# Substitutions in a nanobody modelled against a DUF4180 domain

## The starting design

The starting design was a 121-residue nanobody (VHH) modelled against a DUF4180 domain-containing protein from Nocardiaceae. All structures and binding outcomes described here were computed, and none was measured in an assay.

Target sequence: MTTFQPTTKGDELMVYDDTGDPVEALDAIGATWGHEVAAVAIPISRLPPGFLDLSTGVAGEYLQKMVQYKVLIAIVGDISTEVGRSEPLAAFVRESNRGRHVWFVNTVDDVHARVA

Starting nanobody sequence: QVQLVESGGGLVQAGGSLRLSCAASGYVDNIILQGWFRQAPGKEREGVAAMHVEDDTELYADSVKGRFTISRDKGKNTVYLQMDSLKPEDTATYYCAAKVDDEDDKGKLQWGQGTQVTVSS

This is the structural model for those sequences.
């Protein structure tokens, strides 16, 4: 299930709940059509299998579509264990959080704070 | 600036079909998505379908998948919405919209004036 939460700027966050099947990139992008969406917040549990293992290419393919369609994605959840086990993932997360294309944050409230 | 002009709306019986057109002019090279919204009286505006203009990827709302088809004539900068198996709940004003690339990190929506579609039972 998704909800649309107003931001302080008058646009919306599109927020996925943490139960259900993995969300395909194009389906998430399509669901923003009709809304002025500041960011899409997707929990770790709703990402395709292998997303956090960069060697699978899953994250790269997923995020390339988000960039192509100008959709800012926020990946929500505690990934400290995965980051601790993989320096490539740690570097990717640090670089991503410096930009405005993909963010890794702990909570939806963190997304609200960043888009403000 | 991008200008969007819709056409093709009308009155049709349930189970029927209509084809909407949206011609774009002006700074069309900046368009990244072009597609359709709709708004029924007393309801929120909702997205219907969109097409990525560079690679023709099609995006659909769940409520119209399998019934509506978006297509594009690149030479005319025109996007079409073929609406089949129409239901009374499809009755709405249909707006063409374009997401245009600006210098910010996210696109900006440009809107047409709308065309009425009425599906009678």
């Amino acid at each position: 299930m998704t909800t649309f939460q107003p931001t302080t700027k008058g646009d919306e966050l599109m927020v996925y709940d943490d139960t259900g099947d993995p969300v395909e990139a194009l389906d998430a992008i399509g669901a923003t059509w009709g809304h002025e969406v500041a960011a899409v917040a997707i929990p770790i549990s709703r990402l395709p299998p292998g997303f956090l293992d960069l060697s699978t290419g899953v994250a790269g393919e997923y995020l390339q579509k988000m960039v192509q369609y100008k959709v800012l994605i926020a990946i929500v959840g505690d990934i400290s264990t995965e980051v601790g086990r993989s320096e490539p993932l740690a570097a990717f997360v640090r670089e991503s959080n410096r930009g405005r294309h993909v963010w890794f944050v702990n909570t939806v409230d963190d997304v609200h704070a960043r888009v403000a | 600036q991008v200008q969007l002009v819709e056409s093709g709306g009308g009155l049709v019986q349930a189970g029927g079909s209509l084809r909407l057109s949206c011609a774009a002019s002006g700074y069309v090279d900046n368009i990244i998505l072009q597609g359709w919204f709709r708004q029924a009286p007393g309801k929120e505006r909702e997205g219907v379908a969109a097409m990525h203009v560079e690679d023709d990827t099609e995006l659909y709302a769940d409520s119209v998948k399998g019934r509506f088809t978006i297509s594009r004539d690149k030479g005319k900068n025109t996007v079409y919405l073929q609406m089949d198996s129409l239901k009374p709940e499809d009755t709405a004003t249909y707006y063409c919209a374009a997401k245009v690339d600006d210098e910010d990190d996210k696109g900006k929506l440009q809107w047409g004036q709308g065309t009425q579609v009425t599906v009678s039972s």

Numbering runs sequentially along each chain, without an antibody scheme. The nanobody surrounded target Trp33, a loop residue, with its own Leu33, Phe37, Ala50, Ala97 and Leu109, while the backbone of framework residues Trp36 and Ala49 hydrogen-bonded to it. CDR2 lay against the target's helical Leu26, Gly30 and Tyr69. In CDR3, Lys99 bonded to the backbone of target Tyr69 and Lys70, and Asp101 and Lys106 formed salt bridges with target Lys70 and Asp11, respectively.

Each mutant was compared with the parent sequence, the best design up to that point. Substitutions always refer to the nanobody.

## E54F + L109Y

The predicted effect of E54F + L109Y on binding was strongly favorable, and this mutant became the parent sequence. In CDR2, Glu54 had made no lasting contact, whereas Phe54 rested against target Gln68 and Tyr69 and bonded to the latter through its backbone. His52 gained contacts with target Leu26 and Ile29, although Thr57 lost target Tyr69. In CDR3, Tyr109 touched target Trp33 as leucine had. Better nonpolar coverage by CDR2 was the likely benefit, though neither substitution was tested alone.

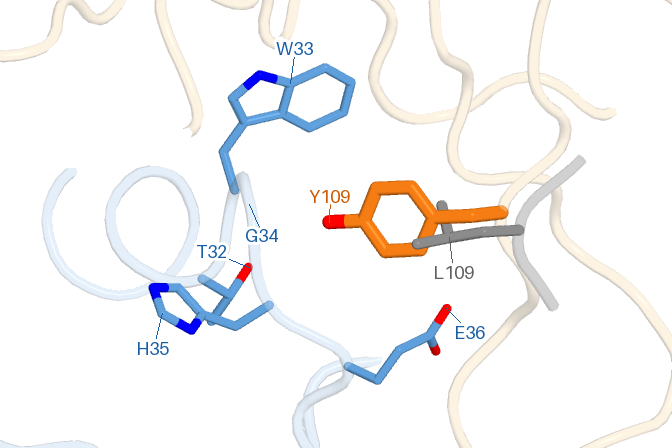
L109Y beside target Thr32 to Glu36, with the old side chain in gray, the new one in orange and target residues in blue. Only one of the repeated predictions is pictured each time, with dashes for its possible hydrogen bonds; only those that persist from model to model count as bonds in the text.

## F54P + D102Y + D104Q

F54P + D102Y + D104Q appeared to hurt predicted binding severely, and the complex could not be modelled reliably. Proline removed the ring that had covered target Gln68 and Tyr69 and may have constrained CDR2. Both CDR3 aspartates had bonded to target Lys70 through their backbone, so a change in that loop's shape could also have contributed.

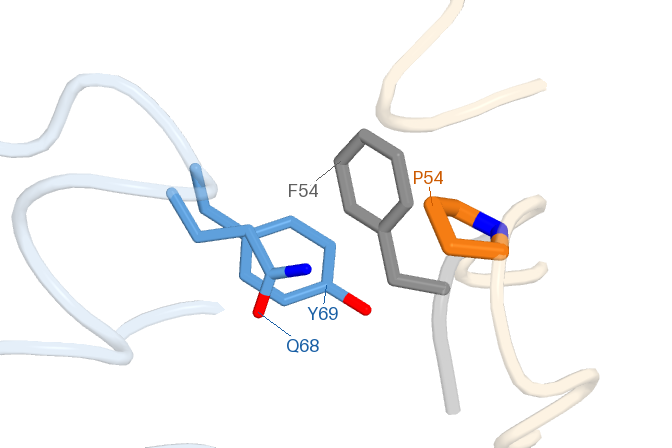
F54P laid onto the earlier design's pose, beside target Gln68 and Tyr69.

## A50K + L59N + K99Q

The A50K + L59N + K99Q mutant showed greatly reduced predicted binding and no dependable placement. In CDR2, Ala50 had touched target Trp33, and Leu59 target Gly30 and Trp33. Charged and polar replacements probably suited this nonpolar setting poorly. The lysine that bonded to the backbone of target Tyr69 and Lys70 was also replaced.

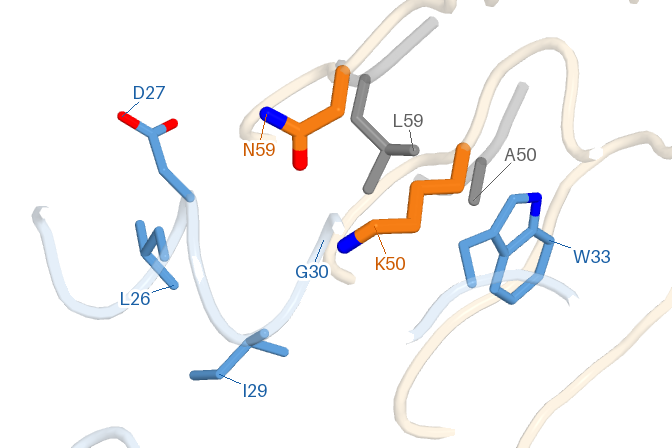
A50K and L59N near target Leu26, Gly30 and Trp33.

## V53G + D104N + Y109K

With V53G + D104N + Y109K, binding would probably be little changed, so the parent sequence was kept. Position 53 remained marginal to the interface. Asn104 lost the backbone bond to target Lys70, and the CDR3 salt bridges to target Asp11 and Arg100 disappeared. Lys109 still lay against target Trp33, bonded to its backbone and paired with target Glu36, which may have offset those losses.

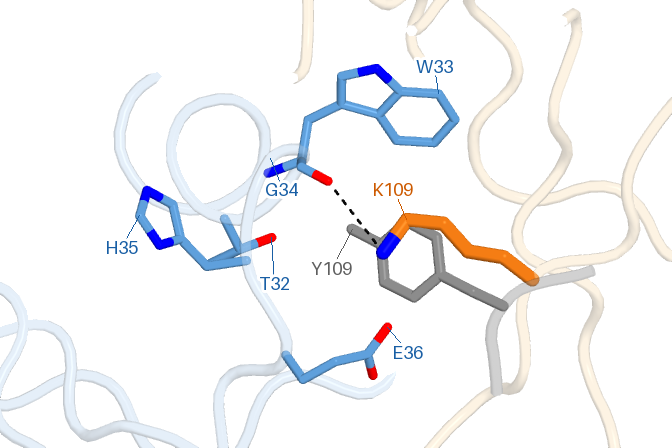
Y109K beside target Thr32 to Glu36.

## H52P + A98P + D101N

With H52P + A98P + D101N installed, the nanobody was predicted to be a far inferior binder. Pro52 kept contact with target Tyr69 but gave up Leu26 and Ile29 on the target helix. Pro98 lost a faint contact with target Trp33, as neighboring Ala97 lost a firmer one. Uncharged Asn101 still touched target Lys70 but could not form the salt bridge. Any of these losses could have mattered.

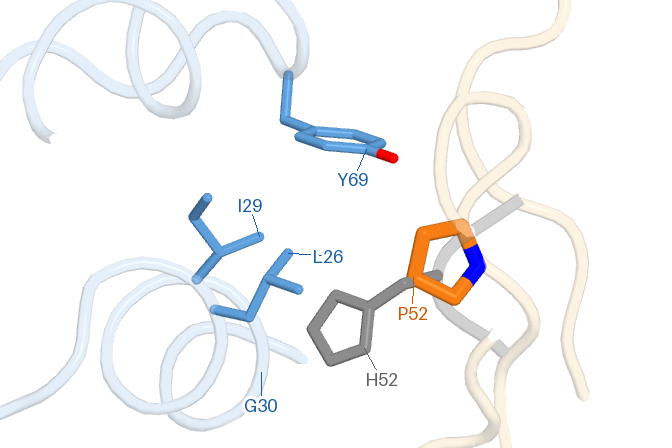
H52P near target Leu26, Ile29, Gly30 and Tyr69.

## G35P + Y109R

The computed effect of G35P + Y109R on binding was strongly unfavorable. Arg109 stayed against target Trp33 and bonded to the surrounding target backbone. However, Pro35 in CDR1 lost glycine's light contact with that tryptophan, Trp36 lost its backbone bond to it, and Leu33 left both target Trp33 and Tyr69. Proline may have distorted the strand lining the site.

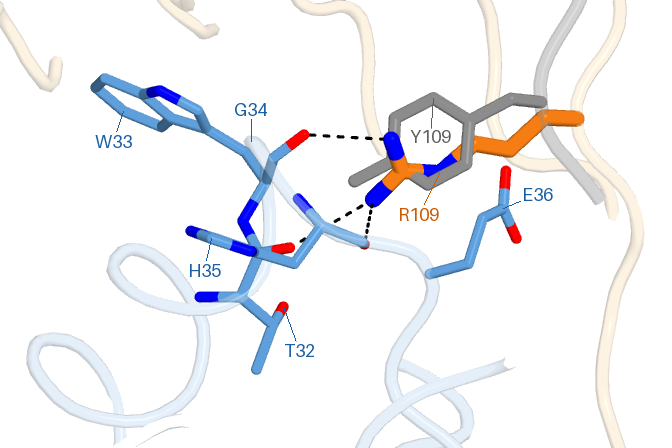
Y109R beside target Thr32 to Glu36.

## I32Q + D55S + K99Y

I32Q + D55S + K99Y seemed to damage predicted binding badly, leaving no trustworthy model of the complex. All had been positions around target Tyr69: Ile32 in CDR1 touched it, Lys99 bonded to its backbone, and Asp55 in CDR2 bonded to it while pairing with target Lys65. Serine could not supply that charge, but the individual effects were inseparable.

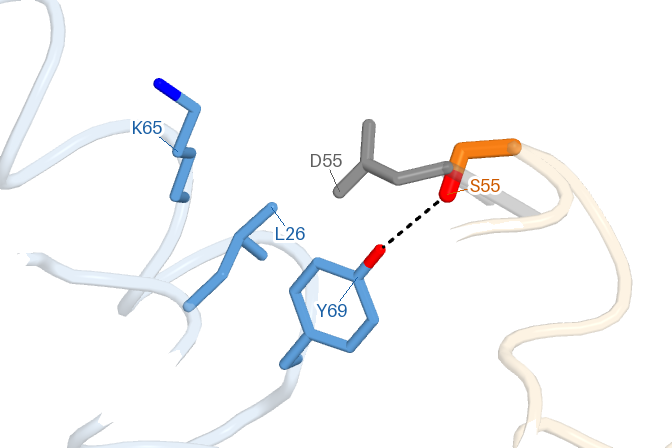
D55S near target Leu26, Lys65 and Tyr69.

## V53P + F54L + Y109F

The V53P + F54L + Y109F mutant showed much weaker predicted binding. Phe109 kept target Trp33 and reached Glu36, but neither Pro53 nor Leu54 held the target, and His52 lost target Leu26 and Ile29. This suggested that a hydrophobic residue at 54 was not enough, although the adjacent proline could itself have displaced CDR2.

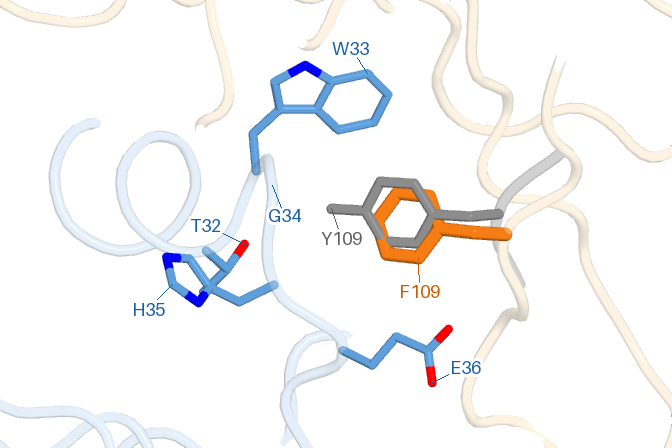
Y109F beside target Thr32 to Glu36.

## F54A + D105Y

F54A + D105Y would probably compromise binding severely. In CDR3, Tyr105 exchanged the salt bridge with target Arg100 for a hydrogen bond and contact with target Leu72 and Arg100. Ala54, lacking the ring, no longer reached target Gln68 or Tyr69, while His52 lost target Leu26 and Ile32 lost target Tyr69. The new CDR3 contacts apparently could not compensate.

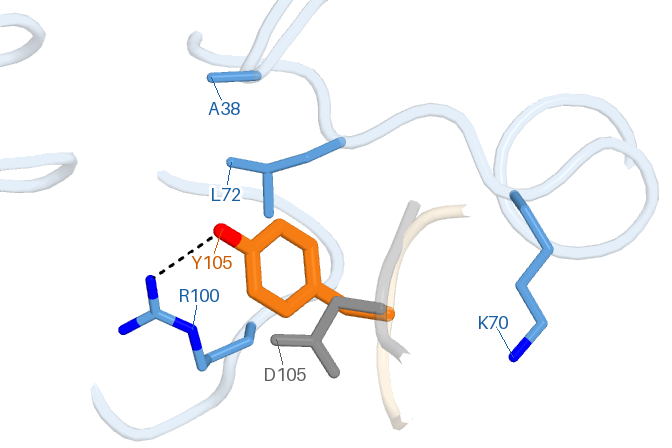
D105Y near target Ala38, Lys70, Leu72 and Arg100.

## A50Y + D105S

With A50Y + D105S installed, the nanobody was expected to be a much poorer binder. Tyr50 touched target Trp33 and bonded to the backbone of target Gly30, but Leu59 lost that glycine and Trp36 lost its bond to target Trp33. The large ring may have crowded a site that alanine fitted. Ser105 also gave up the salt bridge with target Arg100.

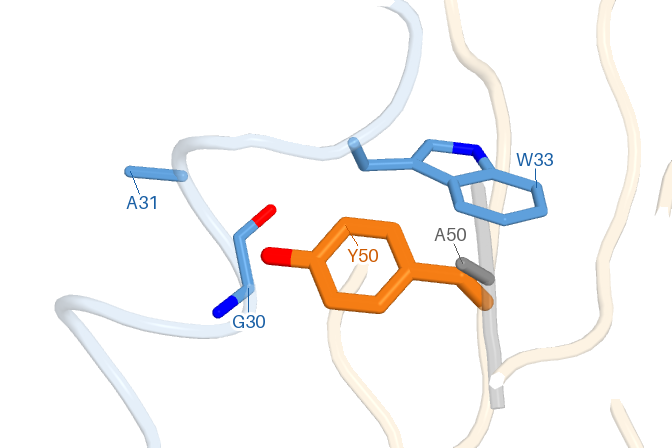
A50Y near target Gly30, Ala31 and Trp33.

## D105N + Y109V

The predicted effect of D105N + Y109V on binding was essentially null, and the parent sequence stood. Neither new residue stayed in contact with the target, and His52 lost target Ile29. The salt bridge to target Arg100 and the ring at 109 thus seemed dispensable, pointing to positions 54 and 50 as the likelier causes of the preceding two declines.

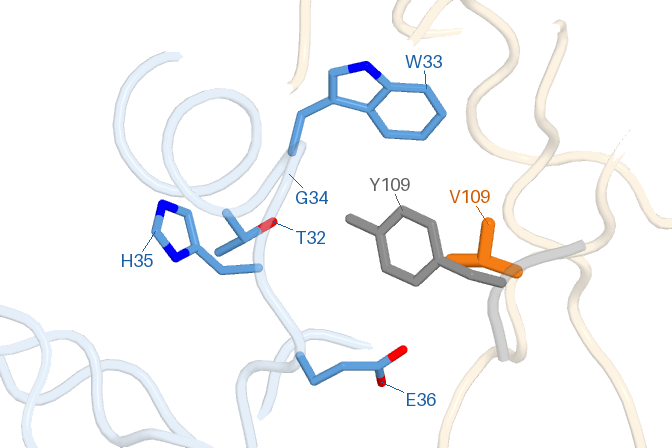
Y109V beside target Thr32 to Glu36.

## I32V + L33I + H52L

I32V + L33I + H52L appeared to help predicted binding, and this mutant became the parent sequence. Leu52 covered target Leu26, Ile29 and Tyr69 without histidine's hydrogen bond, plausibly a better match for this hydrophobic patch. In CDR1, Val32 and Ile33 kept target Tyr69 but released target Lys70 and Ile29, respectively. Asp55 settled against target Lys65 and Tyr69, and Lys99 against target Lys70. No single substitution could be credited.

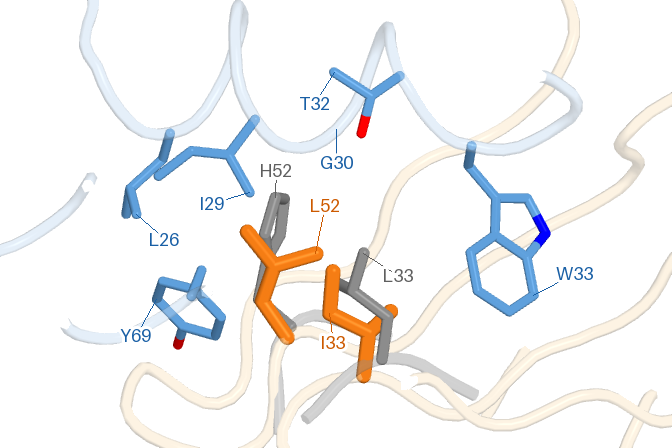
H52L and L33I near target Leu26, Ile29, Trp33 and Tyr69.

## G35Y + F54Y + D55F

The G35Y + F54Y + D55F mutant showed sharply reduced predicted binding. Tyr54 reproduced the contacts of phenylalanine, but Phe55 lost the salt bridge with target Lys65 and its contact with target Leu26. Tyr35 pressed against target Trp33, which lost Ile33 and the backbone bonds from Trp36 and Ala49. Added bulk may have pushed the tryptophan out of place.

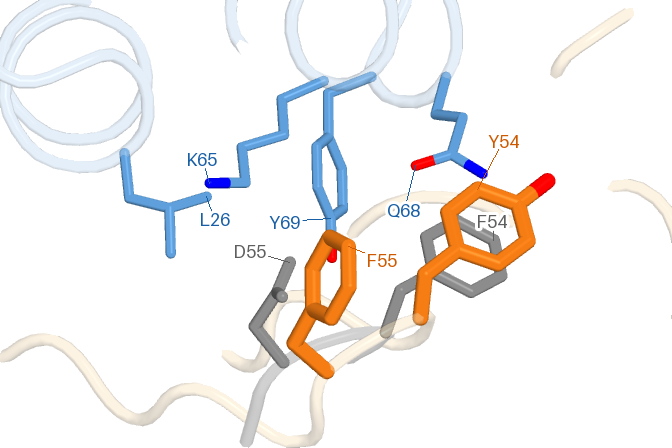
D55F and F54Y near target Leu26, Lys65, Gln68 and Tyr69.

## A50F + L52F + Y109R

A50F + L52F + Y109R would probably weaken binding. Phe52 retained leucine's partners, and Arg109 traded target Trp33 for a salt bridge with target Glu36. Phe50 touched target Gly30 and Trp33, but the backbone bonds from Trp36 and Ala49 disappeared. As with Tyr50, a ring here seemed to obstruct the tryptophan's approach to the framework.

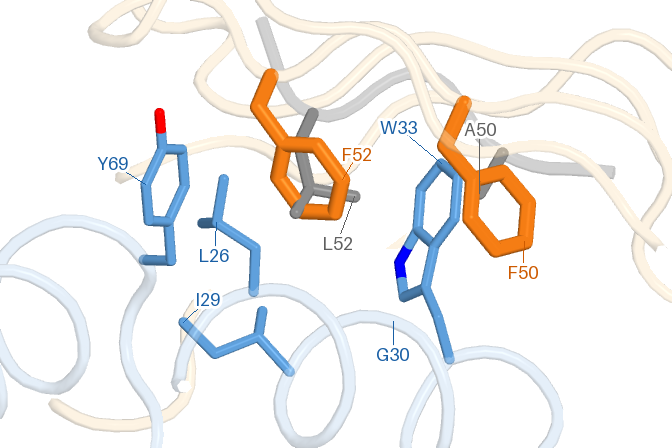
L52F and A50F near target Leu26, Ile29, Gly30, Trp33 and Tyr69.

## F54T + D55I + D105E

With F54T + D55I + D105E installed, the nanobody was modelled as a far weaker binder. Thr54 hydrogen-bonded to target Gln68 and Tyr69 instead of covering them. Ile55 kept only target Leu26, forfeiting Lys65 and Tyr69, and Leu52 slipped off target Leu26 and Ile29. Position 105 went from marginal contact to none, so the disruption of CDR2 was the likelier cause.

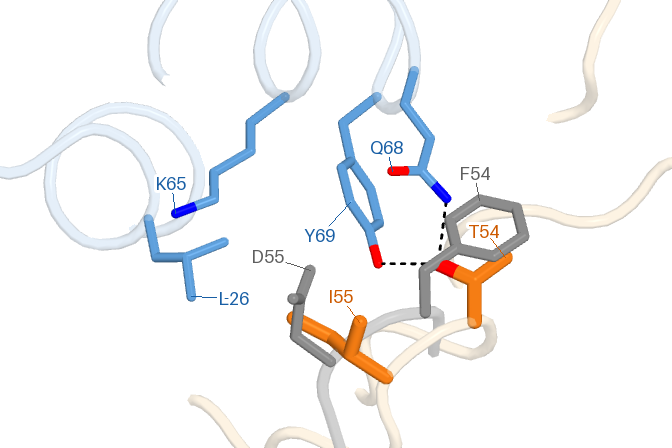
D55I and F54T near target Leu26, Lys65, Gln68 and Tyr69.

## T57Y + D105V + K106S

The computed effect of T57Y + D105V + K106S on binding was favorable, making this mutant the parent sequence. Thr57 had only grazed target Leu26, whereas Tyr57 lay against target Leu26 and Asp27 and hydrogen-bonded to the aspartate. Val105 made no lasting contact, Ser106 lost the salt bridge to target Asp11, and Lys99 released target Tyr69 and Lys70. Leu59 gained target Trp33, and Tyr109 gained bonds to the backbone of target Thr32 and Gly34. These gains apparently outweighed the CDR3 losses, although T57Y was not isolated.

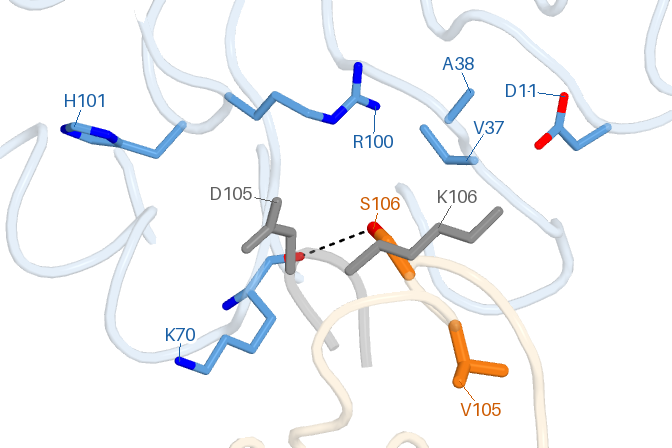
K106S and D105V near target Asp11, Lys70, Arg100 and His101.

## V32P + K108N + Y109K

V32P + K108N + Y109K seemed neutral for predicted binding and was not carried forward. Pro32 kept target Tyr69, and position 108 still only brushed target Glu36. Lys109 touched less of the target loop than tyrosine but bonded to the backbone of its Trp33 and His35. Lys99 regained its contacts, perhaps balancing the loss of Tyr57's contact with target Asp27 and Leu59's with target Trp33.

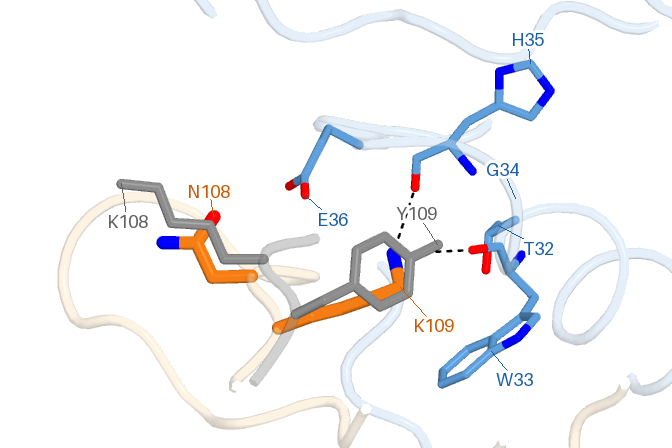
Y109K and K108N near target Thr32 to Glu36.

## The final design and the target's preferences

The best design carried I32V + L33I + H52L + E54F + T57Y + D105V + K106S + L109Y. It was predicted to bind far better than the starting design, through a confidently modelled interface.

Final nanobody sequence: QVQLVESGGGLVQAGGSLRLSCAASGYVDNIVIQGWFRQAPGKEREGVAAMLVFDDYELYADSVKGRFTISRDKGKNTVYLQMDSLKPEDTATYYCAAKVDDEDVSGKYQWGQGTQVTVSS

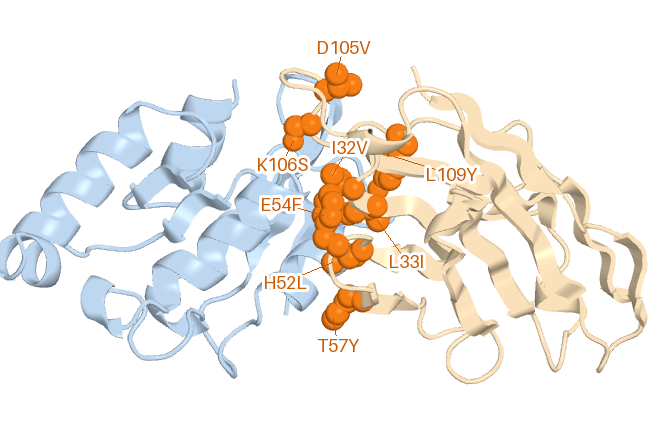
The final complex, with the target in pale blue, the nanobody in pale orange and side chains differing from the start as orange spheres.

The predictions favored a close, largely nonpolar enclosure of target Trp33 by nanobody Ile33, Phe37, Ala50, Leu59 and Ala97. Small residues at 35 and 50 appeared to leave room for the backbone bonds from Trp36 and Ala49. On the target helices, the models favored an aliphatic residue at 52 over Leu26 and Ile29, an aromatic ring at 54 over Gln68 and Tyr69, aspartate at 55 beside Lys65, and tyrosine at 57 reaching Asp27. Nanobody Asp101 retained its pairing with target Lys70, whereas the bridges to target Asp11 and Arg100 seemed expendable, and position 109 tolerated tyrosine, lysine or valine.

Although substitutions were always tested in combination, the predictions argued against bulk at 35 or 50, proline at 35 or within 52 to 54, loss of the ring at 54, and loss of the charge at 55. New contacts elsewhere did not rescue mutants that loosened the modelled hold on target Trp33 or Tyr69.